Side-chain replacements in a minibinder against a DUF4365 domain-containing protein

The surface covered by the binder combined a helical stretch near the end of the target chain with neighbouring strands and loops. The target was a DUF4365 domain-containing protein from Mycobacteriales, possibly a single domain of it, and the binder was a three-helix protein of 73 residues. Nothing was measured in a lab: every structure and every outcome came from computation.

Target sequence: MAEAASLPLTDQIGRFGVFYVRSLLAQAGVAHSETSGGEDHLAVDVFVNFPSGACVVQVKAGTKARNKDGSITVPVNEDWKTKWAANALPVYLVYVHLEKAPPPDWIGHENLQTVVHAKALWAQVNHVSGTSVGLPRHNQLTADTFALWAEAFDDPVAWGRAAIA

Starting binder sequence: SLSKEEQAIIKDLIRRIVKYINNGRVLGFTEKDKALAKANIAEIRSIIKKYPDDKMAQRFAELTDEFEAILNQ

Structure prediction before any mutation:
């Protein structure tokens, strides 16, 4: 029987996660681009441009269970840590948590609205010292987050306060 | 007033402290990481104490107080 789909599930999850982040960037009106295939050495998926600076984003996605307090722990390897530490721009790790595991359920098409069954948490990863990164529950990625990330260039106090709220 | 160089140093120190706090809240605080974060706070404080009337220095002082309160709980 012919199928339209050709991606393995793991690739499908990764692509959905990147597009979820890019949809939030689009909602926020923030200029960005996806990294090309020839730039795999950077260990980042998205370049984000602000009027006052720039940052880069590594996207992970999956159905990983949240910790008891609502946070997510993401294991990281030494190769990623080395590449992130060498980056002159702020590097953010984003985990896109898929609330429903089967791909047909990732987006619900309801009578009056469409619902994306995903939420994302973030943390800055330029200086990871261990084998895991903790993504606090209060670091939810929304369209409003990018103004905060931009503040790192203009208002580091506001950034620092919000990043640990 | 704070120089551009001093502000850049403080910005990097803030990023480091935020990393320790966020990881500690999720992974558990260690005494080593608390000490490293407090050393970074002390470094910020040593810079900003030179400028007691600088408004940005005062804002950095308030932020370091908030960071330290989290580390002491």
């Amino acid at each position: 029987m012919a199928e339209a789909a050709s991606l393995p599930l793991t690739d499908q999850i990764g692509r959905f996660g990147v597009f979820y982040v890019r949809s939030l960037l689009a909602q926020a009106g923030v200029a960005h681009s996806e990294t090309s295939g020839g730039e795999d050495h950077l260990a980042v998926d998205v370049f984000v441009n602000f009027p006052s600076g720039a940052c880069v984003v590594q996207v992970k996605a999956g159905t990983k269970a949240r910790n008891k307090d609502g946070s997510i722990t993401v294991p990281v390897n030494e190769d990623w840590k080395t590449k992130w530490a060498a980056n002159a721009l702020p590097v953010y790790l984003v985990y896109v948590h898929l609330e429903k595991a089967p791909p047909p359920d990732w987006i619900g098409h309801e009578n009056l609205q469409t619902v994306v069954h995903a939420k994302a948490l973030w943390a800055q990863v330029n200086h990871v010292s261990g084998t895991s990164v903790g993504l606090p529950r209060h670091n939810q990625l929304t369209a409003d987050t990018f103004a905060l990330w931009a503040e790192a260039f203009d208002d580091p106090v506001a950034w620092g306060r919000a990043a640990i709220a | 007033s704070l120089s551009k160089e001093e502000q850049a140093i403080i910005k990097d120190l803030i990023r480091r402290i935020v990393k320790y706090i966020n990881n500690g809240r999720v992974l558990g605080f260690t005494e080593k990481d608390k000490a490293l974060a407090k050393a970074n706070i002390a470094e910020i404080r040593s810079i900003i104490k030179k400028y007691p009337d600088d408004k940005m220095a005062q804002r950095f002082a308030e932020l370091t107080d908030e960071f330290e309160a989290i580390l002491n709980q």

In the starting design, binder helix 1 ran from target P156, past W159 and I164, to the strand residues T73, S132 and G134. Helix 3 lay against target D155, P156, V157, R161 and I164. A script chose the replacements, and each trial was built on and compared with the best design so far, called the parent.

In trial 1, the K11E variant was expected to gain affinity for the target. Binder position 11, in helix 1, rested against target P156 as either lysine or glutamate. The charge was reversed while the partner stayed the same, so the contacts did not explain the gain. This variant became the parent.

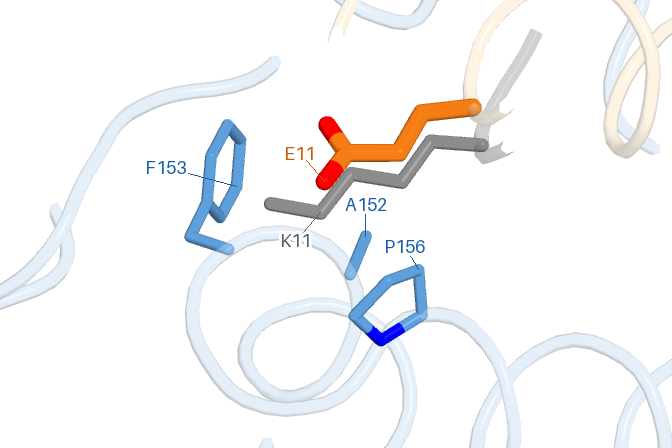
Binder K11E beside target A152, F153 and P156, with the old side chain gray, the new one orange and target residues blue. In every panel, a dashed line is a polar contact in that particular model; the text counts only contacts that most of the models share.

In trial 2, predicted affinity for the R15M variant went up. Both side chains reached from helix 1 to target Q124 and W159. Methionine is long and flexible like arginine but uncharged, so it may have covered the tryptophan without the cost of stripping water from a charged group. R15M was carried forward.

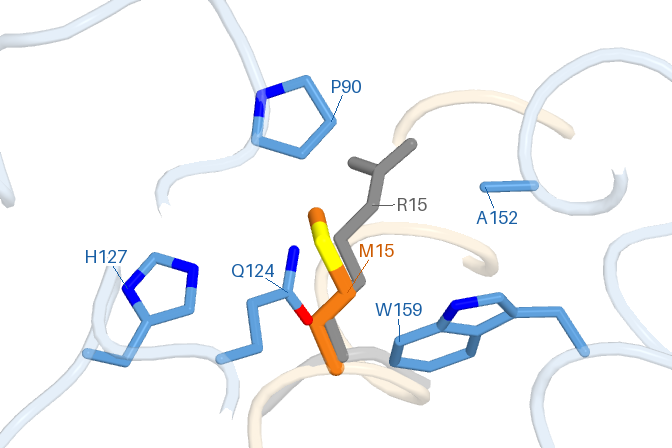
Binder R15M with target P90, Q124, H127, A152 and W159.

Trial 3 assessed E11F/R59L/I70F, which in the model bound far less strongly than the parent. In the parent, binder E11 met target P156, binder R59 formed a salt bridge with target D155 and leaned on V157, and binder I70 grazed target I164. The variant could not be placed reliably on the target, so its contacts were unknown. Losing the salt bridge or adding bulky rings could have hurt, but the trial did not separate them. The parent was kept.

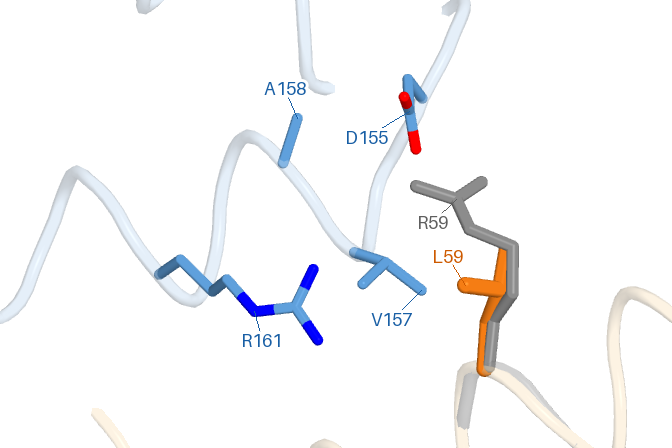
Binder R59L, with the variant laid onto the parent's pose, near target D155, V157, A158 and R161.

Carrying S46E in trial 4, the binder was predicted to bind like the parent. Neither serine nor glutamate at this helix 2 position made lasting contact with the target. Elsewhere, binder V18 lost its contact with target A163 and binder E62 its salt bridge with target R161, at no evident cost. The replacement was not adopted.

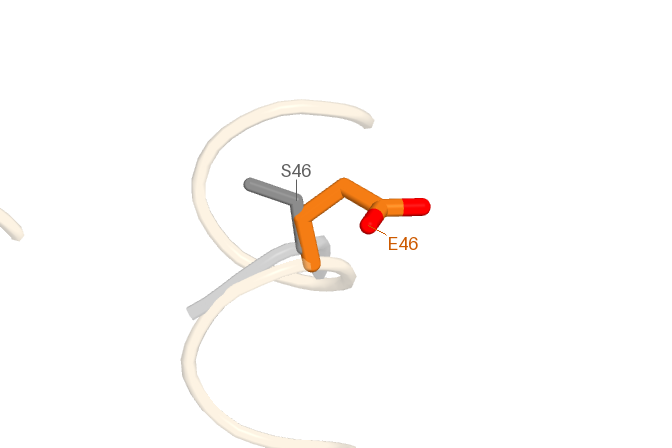
Binder S46E, with no target residue close enough to be drawn.

In trial 5, the E11R/L36K/A42E variant was expected to gain affinity. Where glutamate had met only target P156, binder R11 lay across A152, F153 and P156. In helix 2, K36 came just within reach of target S129, while position 42 stayed clear of the target. Binder I14 also picked up target P156, M15 picked up target P90, and R16 formed a hydrogen bond to target H127, although helix 3 gave up some packing against target P156 and R161. Arginine's longer reach was a plausible contributor, but its effect was not isolated. All three replacements passed into the new parent.

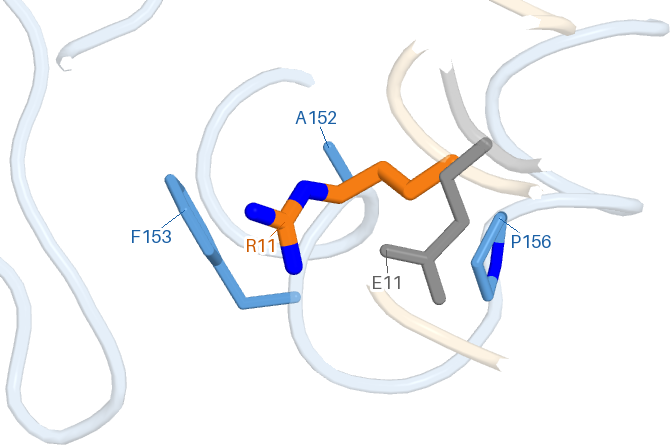
Binder E11R with target A152, F153 and P156.

In trial 6, predicted affinity for the K19G variant rose sharply. The helix 1 lysine had hydrogen-bonded to the backbone of target H127 and pressed against H127 and V128. Glycine gave these up and only brushed target Q124, while binder L27 gained contact with target G134. Glycine usually destabilizes a helix, so the gain suggested that the lysine had been costly, perhaps crowding the target loop or holding a charge in a confined space. K19G was carried forward.

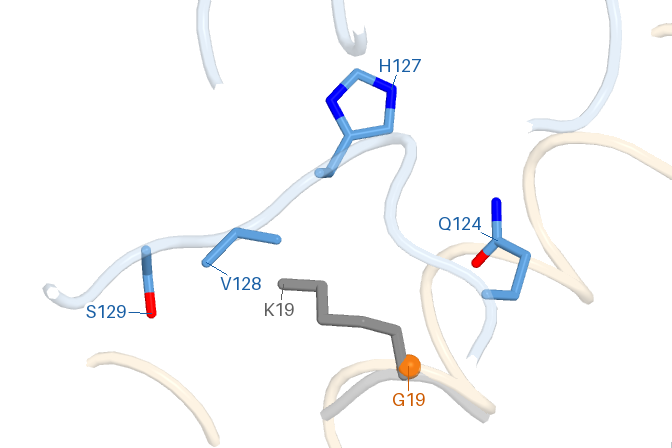
Binder K19G with target Q124, H127, V128 and S129.

Trial 7 assessed M56W, whose modelled binding was about as strong as the parent's. Methionine in helix 3 had only skimmed target D155, P156 and V157, whereas tryptophan settled against them. Fuller coverage of this patch brought no clear benefit, and M56 stayed.

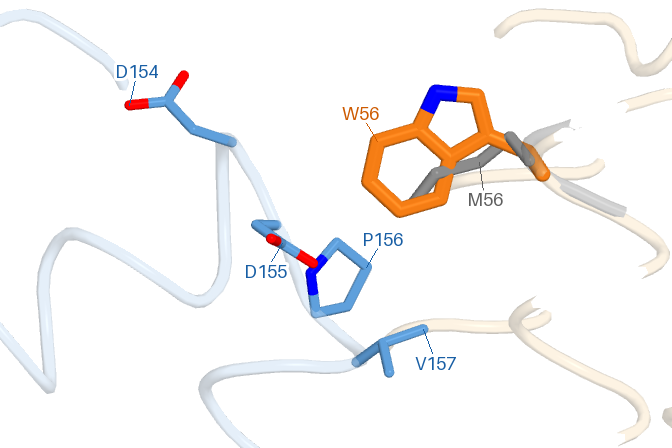
Binder M56W with target D154, D155, P156 and V157.

With D33E in trial 8, the binder was computed to bind much as the parent did. Aspartate and glutamate both hydrogen-bonded from helix 2 to target S129, so the loop apparently accepted a carboxylate at either length. The parent was unchanged.

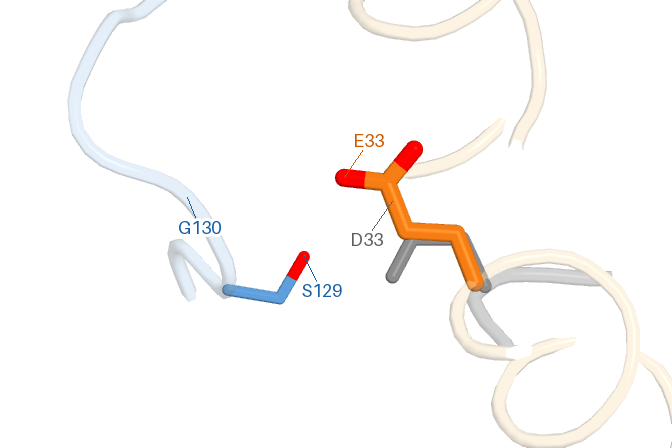
Binder D33E with target S129 and G130.

In trial 9, the R11E/M15Y/E68L variant was expected to lose a great deal of affinity. Binder E11 kept target P156 but no longer reached A152 or F153. Binder Y15 met target P90, Q124 and W159, as methionine had, and position 68 in helix 3 remained off the interface. Nearby, the hydrogen bond to target H127 passed from binder R16 to D12, and binder I14 and V18 lost target P156 and G160, respectively. New contacts from binder Y20 and M56 did not compensate. The shorter glutamate or the stiffer, larger tyrosine may have unsettled helix 1, though no single replacement could be blamed. None was kept.

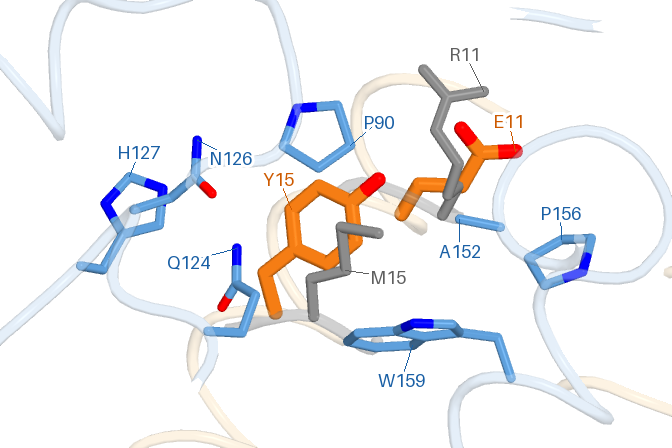
Binder M15Y and R11E with target residues including P90, Q124, A152, P156 and W159.

In trial 10, predicted affinity for the E62Q variant stayed about the same. The helix 3 glutamate had formed a salt bridge with target R161, which neutral glutamine scarcely reached. That bridge seemed dispensable, possibly because binder E66 also paired with the same arginine. E62 was retained.

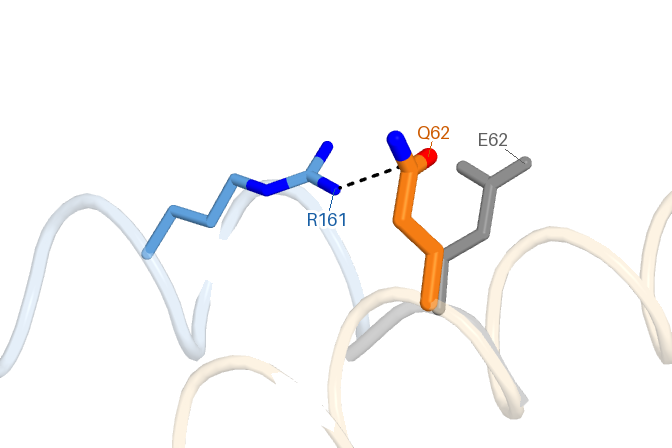
Binder E62Q with target R161.

Trial 11 assessed R11K/M15R/G19K, which was predicted to bind far less strongly than the parent. These replacements restored the starting helix 1. Binder position 11 lost target A152 and F153, position 15 lost target P90, and K19 regained its hydrogen bond to the backbone of target H127. Despite some gains elsewhere, binder I14, V18 and L27 lost their respective contacts with target P156, G160 and G134. The result agreed with the single replacements at positions 15 and 19, but left the share of position 11 open. The variant was dropped.

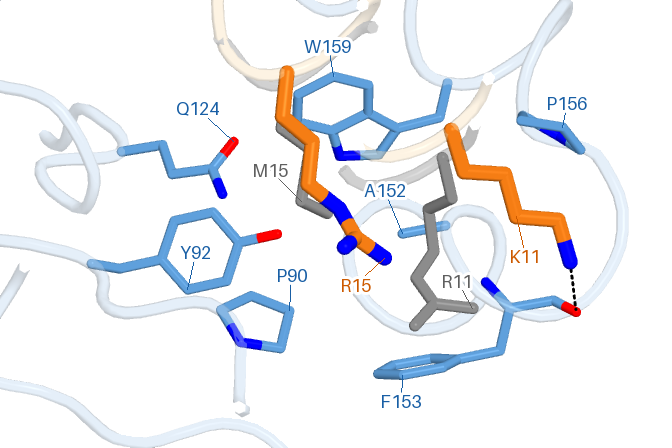
Binder M15R and R11K with target P90, Y92, Q124, A152, F153, P156 and W159.

Carrying N23R in trial 12, the binder was predicted to bind worse than the parent. The helix 1 asparagine had hydrogen-bonded to the backbone of target G134. Arginine bonded instead to the backbone of target S129 and S132 and lay against S129, while binder V18 lost target G160 and binder L27 lost target G134. The short amide probably suited the distance to the strand, letting the helix sit more closely. N23 stayed.

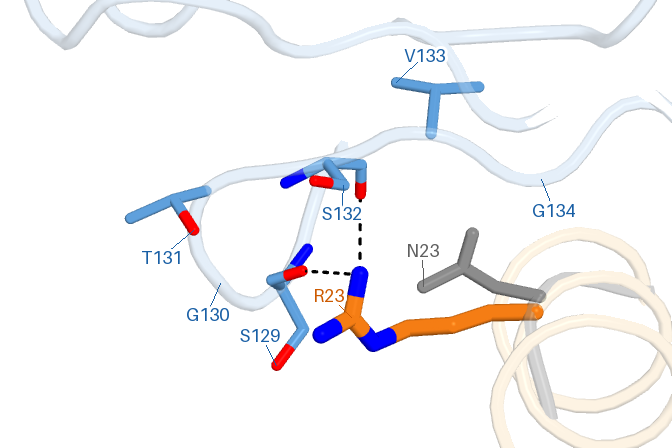
Binder N23R with target S129 through G134.

In trial 13, the L27I variant was expected to keep the parent's affinity. Leucine, near the end of helix 1, covered target T73, S132 and G134, and isoleucine added V133 to these. The strand surface appeared to accept either branching pattern in a nonpolar side chain of this size. L27 was kept.

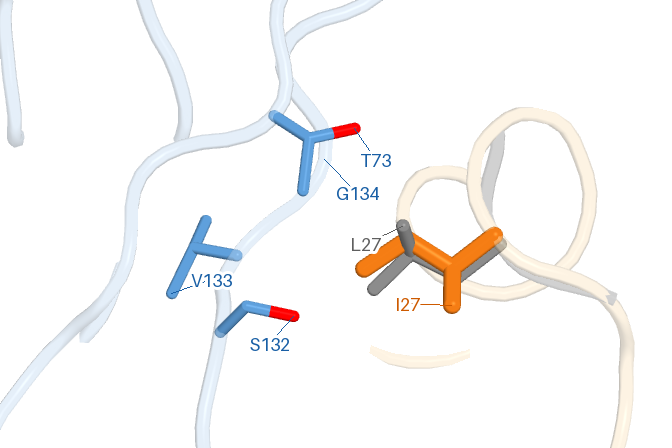
Binder L27I with target T73, S132, V133 and G134.

In trial 14, predicted affinity for the E66D variant was essentially unchanged. The shorter acid in helix 3 still formed a salt bridge with target R161. Binder E62 lost its own bridge to that arginine, but L63 gained contact with it and the like-charged binder R59 was no longer close to it. These shifts may have offset one another, and the parent stood.

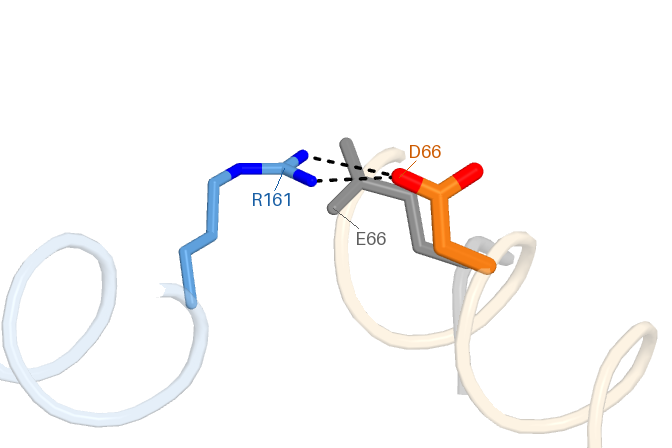
Binder E66D with target R161.

Trial 15 assessed I70F, and modelled binding was far weaker than the parent's. Isoleucine near the end of helix 3 had only grazed target I164, whereas phenylalanine pressed against it. Binder R25 gained hydrogen bonds to the backbone of target A163 and A165. Farther away, however, binder R11 lost target A152 and F153, and binder D12 replaced R16 in bonding to target H127. The ring may have acted as a wedge, tilting the binder away from those distant contacts. It could also have contributed to the loss in trial 3, although that parent differed. The replacement was rejected.

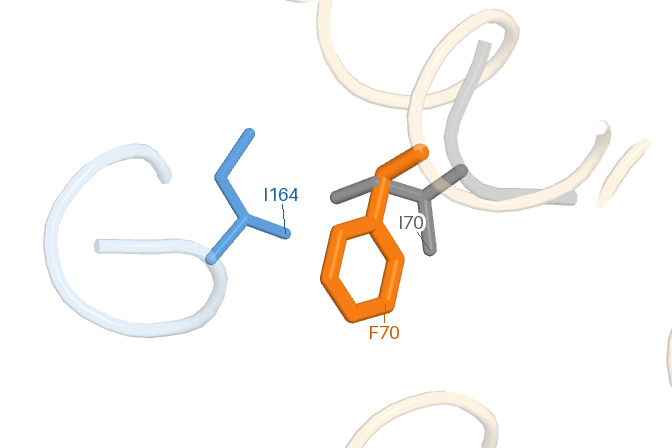
Binder I70F with target I164.

With F60Y in trial 16, the binder was computed to bind like the parent. Phenylalanine in helix 3 had covered target P156 and V157. Tyrosine kept only V157, and binder L27 lost target G134. The added hydroxyl seemed tolerable but offered no advantage, so F60 remained.

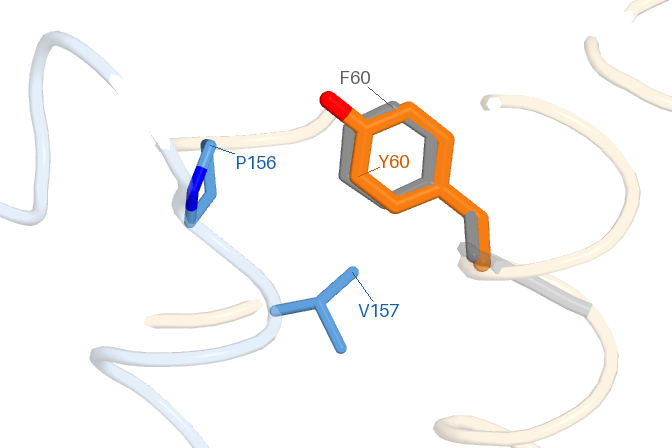
Binder F60Y with target P156 and V157.

In trial 17, the D33S variant was expected to hold the parent's affinity. Serine gave up the hydrogen bond from helix 2 to target S129 and made only glancing contact. Together with D33E, this suggested that the bond contributed little, as is common for polar contacts that compete with water. D33 was retained.

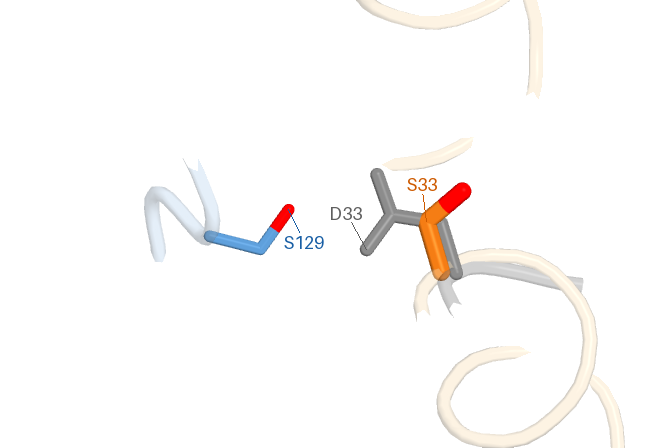
Binder D33S with target S129.

In trial 18, predicted affinity for the I14F/L63I/E66I variant fell steeply. In helix 1, F14 kept target P156 but exchanged W159 for V157. In helix 3, I63 added target G160 and R161 to the existing V157 contact, while I66 lost the salt bridge and only brushed target R161 and I164. Binder V18 also lost target G160. Poorer coverage of the tryptophan and removal of the acid were both plausible causes, and the trial could not distinguish them. The variant was discarded.

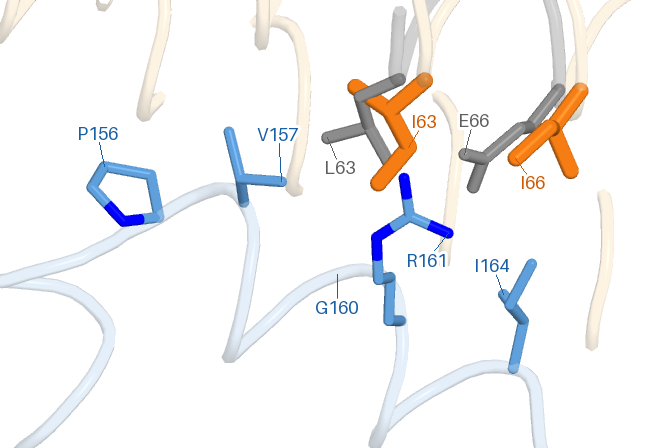
Binder L63I and E66I with target P156, V157, G160, R161 and I164.

The best design was therefore the one from trial 6, carrying K11R/R15M/K19G/L36K/A42E relative to the start. Its interface was modelled with confidence, and it was predicted to bind far better than the starting design.

Final binder sequence: SLSKEEQAIIRDLIMRIVGYINNGRVLGFTEKDKAKAKANIEEIRSIIKKYPDDKMAQRFAELTDEFEAILNQ

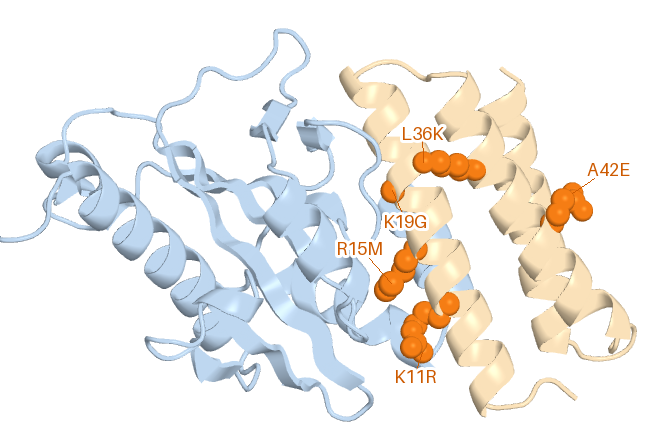
The whole final complex, with the target pale blue, the binder pale orange and side chains that differ from the start as orange spheres.

The predictions favored an interface carried by binder helix 1, with nonpolar I14, M15 and V18 around target W159. The clearest preferences were for methionine over arginine at binder position 15 and glycine over lysine at 19, beside the target H127 loop. Binder R11 spanned target A152, F153 and P156, though its support came only from combined replacements. Along the target strands, the predictions favored a short amide at binder position 23 and accepted leucine or isoleucine at 27.

In helix 3, the best design paired R59 with target D155, an aromatic ring at 60 with target V157, and an acid at 66 with target R161, although none of these features was removed on its own. Binder positions 33, 46, 56 and 62 tolerated the replacements tried. The binder residues to avoid were arginine at 15 or 23, lysine at 19 and phenylalanine at 70, with aromatic rings at 14 and 15 suspect but never tested alone. Overall, the predictions favored side chains that let helix 1 lie against the target along its length, even at the price of a local contact.